A surface that mixes leucines with lysines and arginines poses an awkward chemical problem: a binder must cover the nonpolar side chains while leaving the charged ones either paired or exposed to water. The site on this target, a DUF448 domain-containing protein from Thermodesulfobacterium, was such a surface, made up of a helix and the loops beside it.

Target sequence: MVKKGHIPERTCVFCKKRAPKTDFFRFTNQKGNLVFDPEQKLEGRGAYLCKECFDKKDNLKVRAKLLRALRLNLSSDE

Starting minibinder, 75 residues: MSVENVIIALYYAVDMAEDQKPPETARRVEDFANREIARLKAAAASLSEAELRRIHRRLSREIKRRFGVPANPSQ

Nothing here was measured: the structures were computed, and each outcome came from comparing predicted interfaces.

At the start, the binder's first helix lay along the site. Its Ile8 sat among target Leu60, Ala64 and Leu74, with its Glu4, Ile7 and Tyr11 also against Leu60. Farther along, binder Asp15, Glu18 and Asp19 faced target Lys65 and Arg68. Each step was made on the working design, the best up to that point, and compared with it.

## Step 1: position 15

Asp15Tyr was expected to leave the complex about as strong as before. The aspartate had formed salt bridges with target Lys65 and Arg68. Tyrosine gave these up but still lay against both residues and reached target Ala64, while binder Met16 lost touch with Arg68. Added packing may have offset the lost charge pairing. Asp15 stayed.

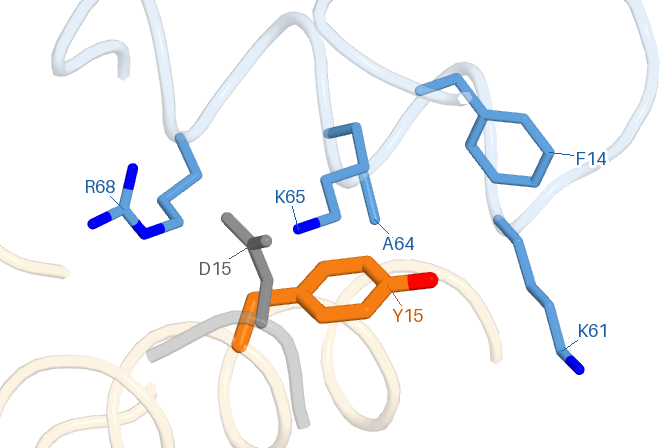
Asp15Tyr beside target Ala64, Lys65 and Arg68, with the old side chain gray, the new one orange and target residues blue. Only one of the repeated predictions is pictured each time, with dashes for its possible hydrogen bonds; the text follows the consensus of the predictions, so the two can differ.

## Step 2: position 5

The binder with Asn5Ile was predicted to match the working design. Both side chains, near the start of the first helix, only grazed target Leu74, so the more hydrophobic one apparently found little to bury. The change was not kept.

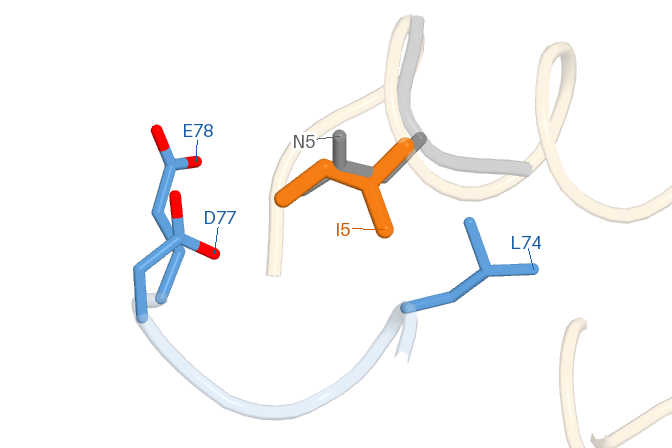
Asn5Ile with target Leu74, Asp77 and Glu78.

## Step 3: positions 9 and 15

For Ala9Glu with Asp15Leu, the computed verdict was strongly destabilizing for binding. The variant could not be placed on the target with confidence. Glutamate put a charge where alanine had brushed target Leu74, and leucine removed the salt bridges to target Lys65 and Arg68. Step 1 had shown that those bridges could be traded away, so their loss alone seemed an incomplete explanation. Neither change was tested singly, and both were dropped.

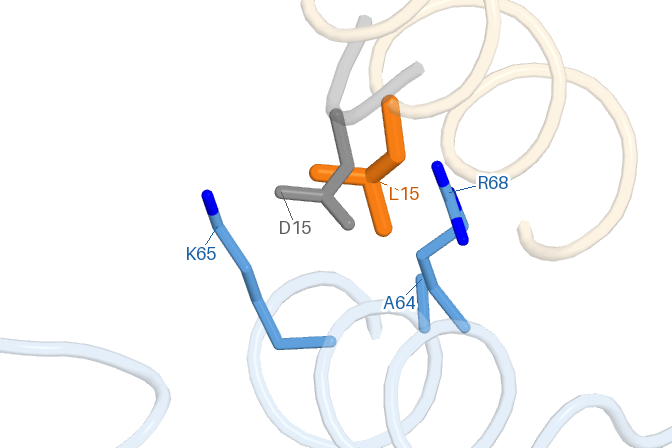
Asp15Leu with target Ala64, Lys65 and Arg68.

## Step 4: positions 1 and 11

Met1Ala and Tyr11Met together were expected to lower affinity sharply. No reliable binding arrangement emerged, and the pair was discarded. Met1 had only skimmed target Glu78, whereas Tyr11 had rested against target Leu60 and Lys61. Replacing that broad ring with a flexible chain was the likelier cause, though it was not isolated.

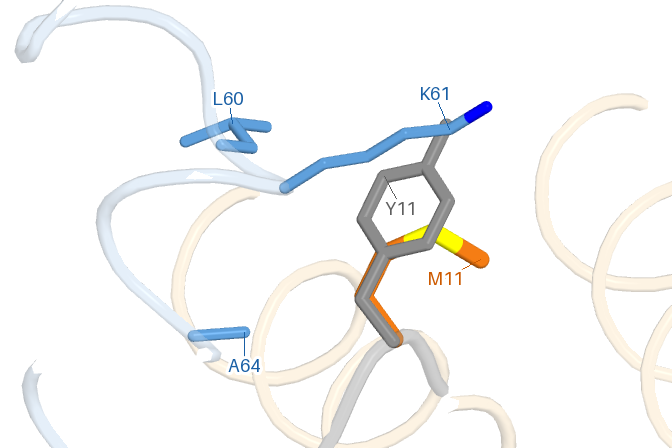
Tyr11Met with target Leu60, Lys61 and Ala64.

## Step 5: position 19

Asp19Leu was predicted to weaken the complex. Leucine still leaned on target Arg68 but could not reproduce the aspartate's salt bridge. At this end of the first helix, the charge seemed to supply something that nonpolar contact did not, and Asp19 was retained.

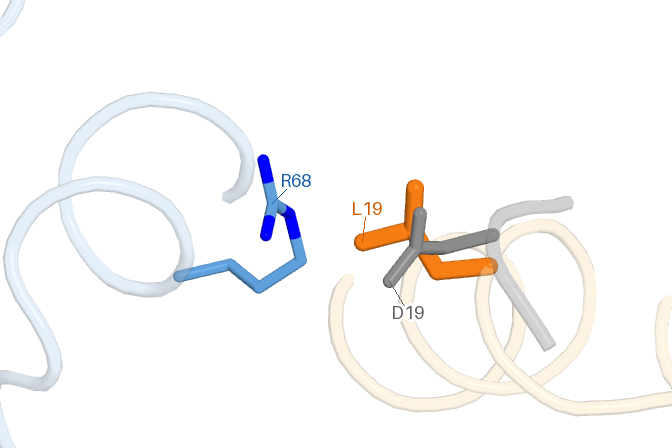
Asp19Leu beside target Arg68.

## Step 6: position 12

With Tyr12Leu, the binder was expected to perform about as well as the working design. Tyrosine had covered target Leu67 and Arg68; leucine kept Arg68 and exchanged Leu67 for Ala64 and Leu74. This part of the site apparently offered more than one way to seat a hydrophobic side chain. Tyr12 remained.

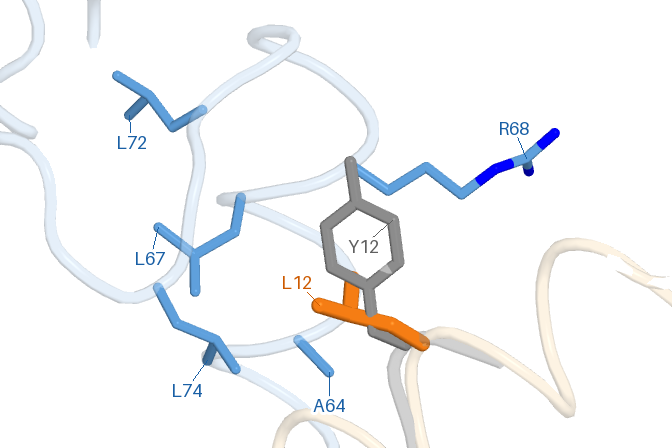
Tyr12Leu among target Ala64, Leu67, Arg68, Leu72 and Leu74.

## Step 7: position 4

Glu4Arg was computed to be stabilizing for binding. Like glutamate, arginine lay against target Leu60, but it also formed a salt bridge with target Asp77. That pairing probably outweighed the cost of bringing a positive charge near target Arg63. The variant became the working design.

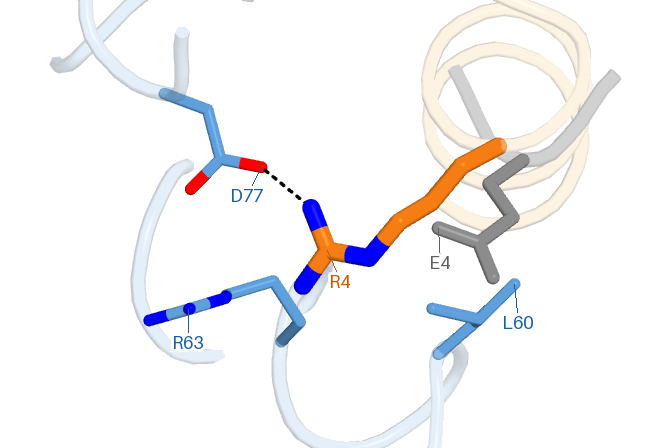
Glu4Arg with target Leu60, Arg63 and Asp77.

## Step 8: positions 11 and 18

Tyr11Ile with Glu18Gln was expected to reduce affinity greatly. The position of this variant on the target was uncertain. Glu18, originally paired with target Lys65, by now made only glancing contact with it, so neutralizing it seemed the lesser disturbance. Suspicion fell on the shorter, branched isoleucine, which may have been unable to span target Leu60 and Lys61. Neither change was carried forward.

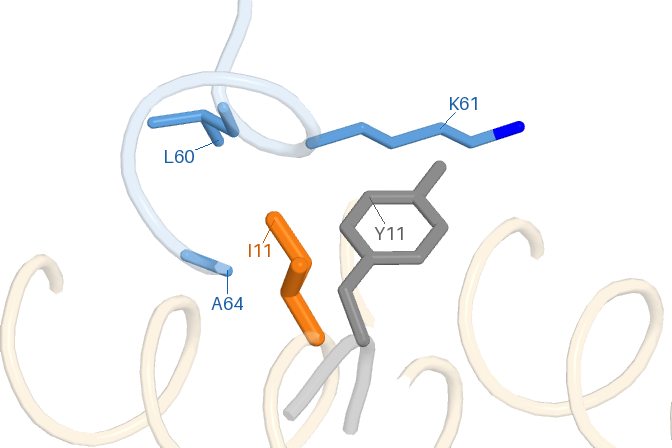
Tyr11Ile with target Leu60, Lys61 and Ala64.

## Step 9: position 74

Ser74Asp, in the binder's C-terminal loop, was expected to loosen the complex. Serine had made no lasting contact with the target, and aspartate scarcely reached target Asn73. These contacts did not explain the loss. Serine stayed.

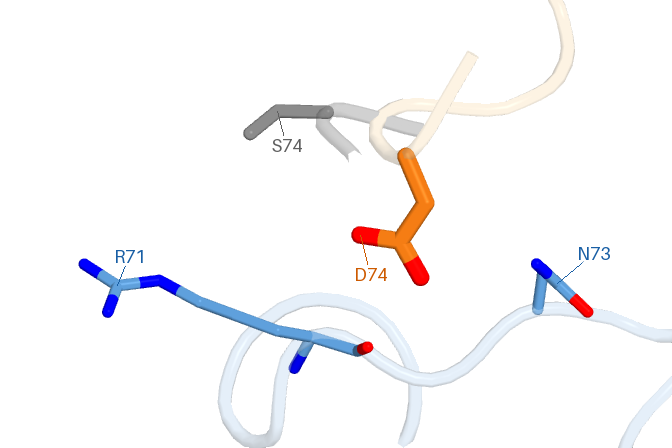
Ser74Asp near target Arg71 and Asn73.

## Step 10: positions 11 and 18

The binder with Tyr11Glu and Glu18Met was predicted to fall far short of the working design. It had no dependable placement and was set aside. Methionine replaced only a marginal contact with target Lys65, while glutamate removed the ring from target Leu60 and Lys61, and the nearby lysine evidently did not rescue it. The repeated pattern suggested a need for an aromatic residue at 11, although every replacement had come with another change.

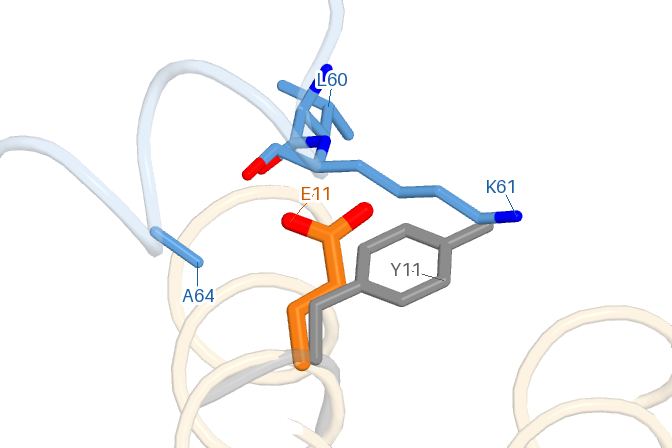
Tyr11Glu laid onto the earlier design's pose, with target Leu60, Lys61 and Ala64.

## Step 11: position 4

The modelled effect of Arg4Phe was destabilizing for binding. Phenylalanine kept the contact with target Leu60 and removed the like charge near target Arg63, but it gave up the salt bridge to target Asp77. Hydrophobic bulk seemed a poor substitute for that pairing, and Arg4 was kept.

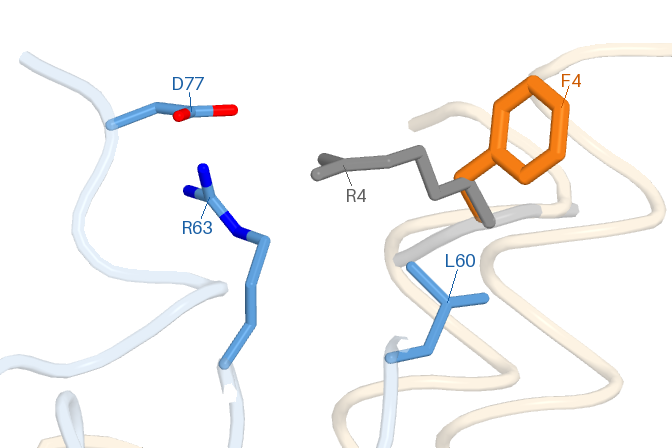
Arg4Phe with target Leu60, Arg63 and Asp77.

## Step 12: position 4

Arg4Ala was expected to lower affinity for the target. Alanine still touched target Leu60, but it too had no means of pairing with target Asp77. Since a large and a small nonpolar residue both fell short, charge rather than size was the probable source of arginine's advantage in this design. Arg4 again stayed.

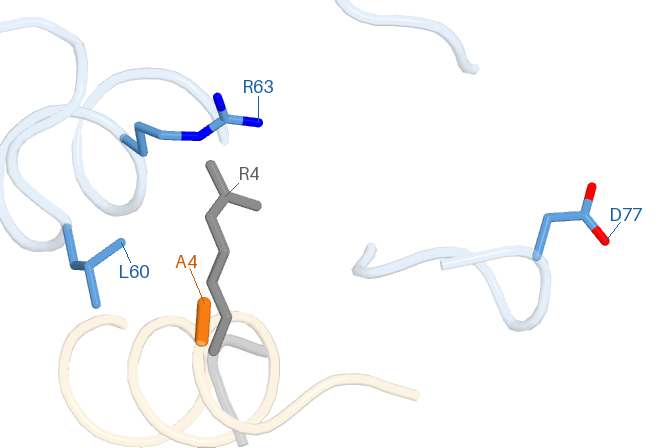
Arg4Ala with target Leu60, Arg63 and Asp77.

## Step 13: position 8

Ile8Gly was predicted to weaken the complex severely. Isoleucine had filled the space between target Leu60, Ala64 and Leu74, and without it no convincing bound structure was found. Glycine would leave that hydrophobic patch uncovered and could also destabilize the binder's helix. As the only change in this step, it gave direct evidence for keeping Ile8.

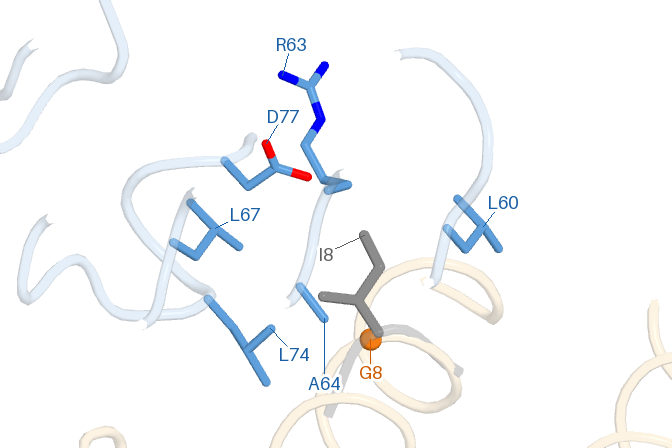
Ile8Gly laid onto the earlier design's pose, with target Leu60, Arg63, Ala64, Leu67 and Leu74.

## Step 14: position 72

The binder with Asn72Ala was predicted to outbind the working design. Asparagine, in the C-terminal loop, had no persistent contact with the target. Alanine settled against target Leu74, and binder Pro73 gained a backbone-to-backbone hydrogen bond with the same leucine. A small nonpolar side chain probably let the loop approach more closely. The change was adopted.

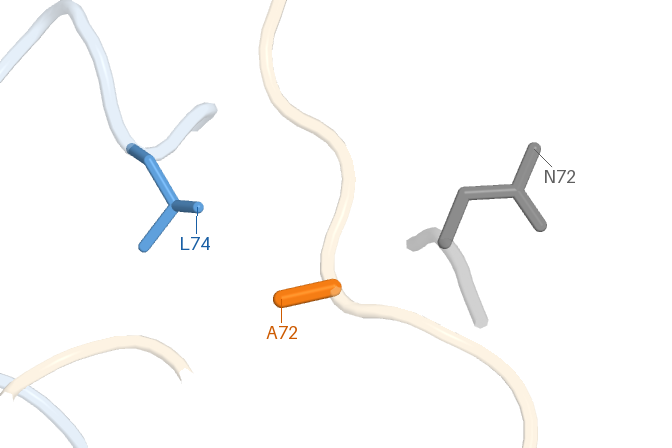
Asn72Ala beside target Leu74.

## Step 15: positions 64 and 70

Lys64Leu with Pro70Ser was computed to stabilize binding. Neither position, one in the binder's third helix and one in the following loop, held a contact with the target before or after. The gains appeared in the first helix: Asn5 now lay against target Leu74 and hydrogen-bonded to the backbone of target Ser75, and Ile8 reached target Arg63. A subtle shift in the binder's fold may have been responsible, but neither change could be credited alone. Both entered the working design.

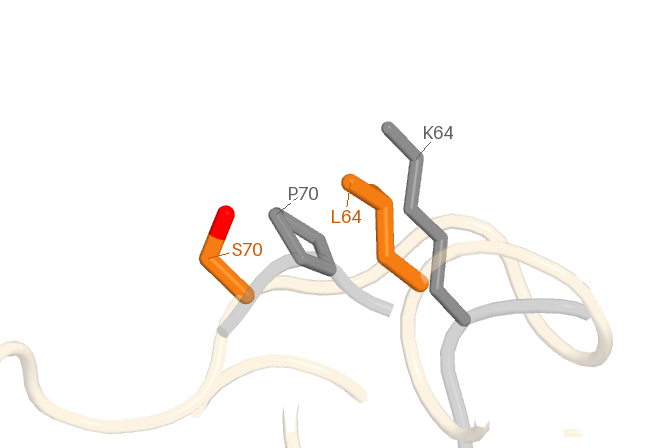
Lys64Leu and Pro70Ser, with no target residue close enough to be drawn.

## Step 16: position 51

Glu51Asp was expected to leave affinity essentially intact. It shortened an acidic side chain in the third helix, and neither version engaged the target, consistent with the lack of effect. Glu51 remained.

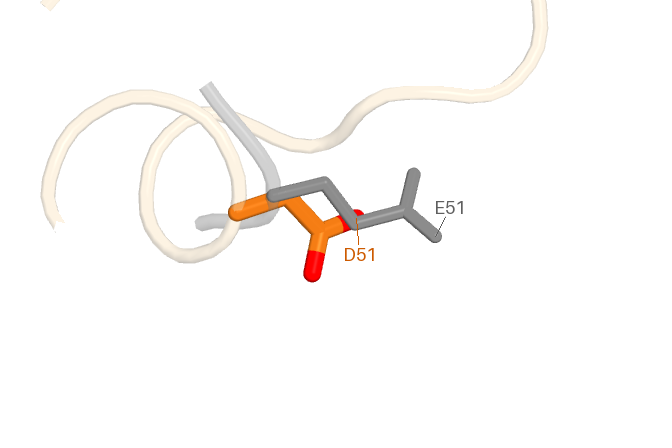
Glu51Asp, with no target residue within drawing range.

## Step 17: positions 4 and 45

Arg4Ala with Ala45Ser was expected to leave the strength of the complex roughly unchanged. Position 45, in the second helix, made no target contact with either residue. Arg4Ala had been costly in step 12, but Arg4 had since lost its salt bridge to target Asp77, and now only touched target Leu60 while sitting near the like charge of target Arg63. Alanine preserved the Leu60 contact, so there was probably little left to lose, although a contribution from Ser45 could not be excluded. The pair was not kept.

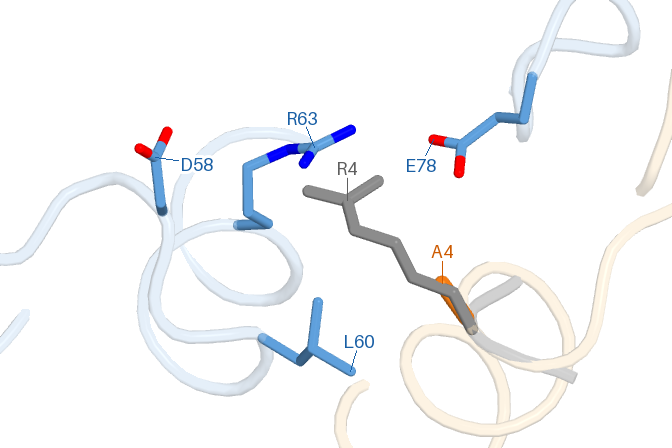
Arg4Ala with target Asp58, Leu60, Arg63 and Glu78.

## Step 18: positions 11 and 74

The binder with Tyr11Trp and Ser74Met was predicted to be on a par with the working design. Tryptophan covered target Leu60 and Lys61 as tyrosine had, in keeping with a preference for an aromatic ring. Where serine had grazed target Asn73 and Leu74, methionine lay along target Leu74, Ser75 and Ser76. The added contact brought no net gain, though opposing effects of the two changes remained possible. Neither was adopted.

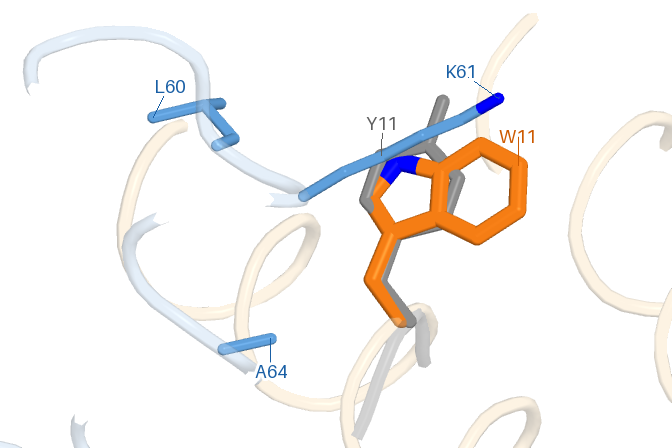
Tyr11Trp with target Leu60, Lys61 and Ala64.

## What the target asked of a binder

The best design was the one from step 15, carrying Glu4Arg, Lys64Leu, Pro70Ser and Asn72Ala. Its modelled interface was confident, and it was predicted to bind far better than the starting design.

Final sequence: MSVRNVIIALYYAVDMAEDQKPPETARRVEDFANREIARLKAAAASLSEAELRRIHRRLSREILRRFGVSAAPSQ

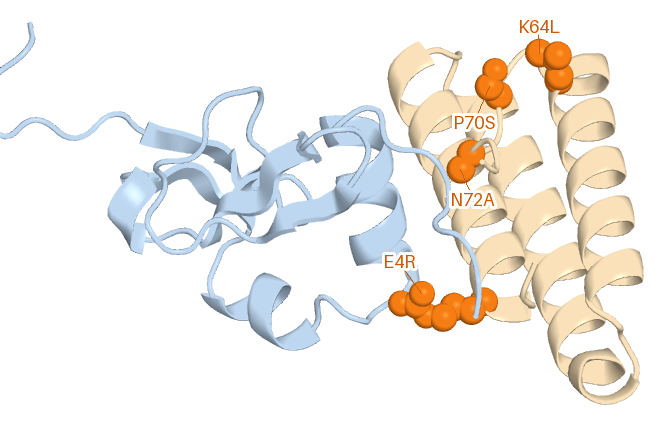
The whole final complex, with the target pale blue, the binder pale orange and the side chains that differ from the start as orange spheres.

The predictions favored a hydrophobic core on the binder's first helix. Ile8 was its best-supported member, set against target Leu60, Arg63, Ala64 and Leu74. Position 11 appeared to need an aromatic ring, tyrosine or tryptophan, over target Leu60 and Lys61, while position 12 accepted tyrosine or leucine. Toward the basic end of the site, aspartate was preferred to leucine at 19 for pairing with target Arg68, and either aspartate or tyrosine served at 15.

At the other end, the predictions favored a small nonpolar residue at 72, with the loop backbone hydrogen-bonded to target Leu74. Binder Asn5, Ala9 and His56 also gathered around that leucine in the final model. Arginine at 4 seemed to help only while it paired with target Asp77, which ended up hydrogen-bonded to Asn5 and the backbone of binder Met1 and Ser2. Asn5 had therefore acquired a role it lacked when isoleucine was tolerated there.

The changes to avoid, on these predictions, were glycine at 8, leucine at 19, aspartate at 74 and Ala9Glu combined with Asp15Leu. Non-aromatic residues at 11 were also disfavored, with the reservation that none was tested alone.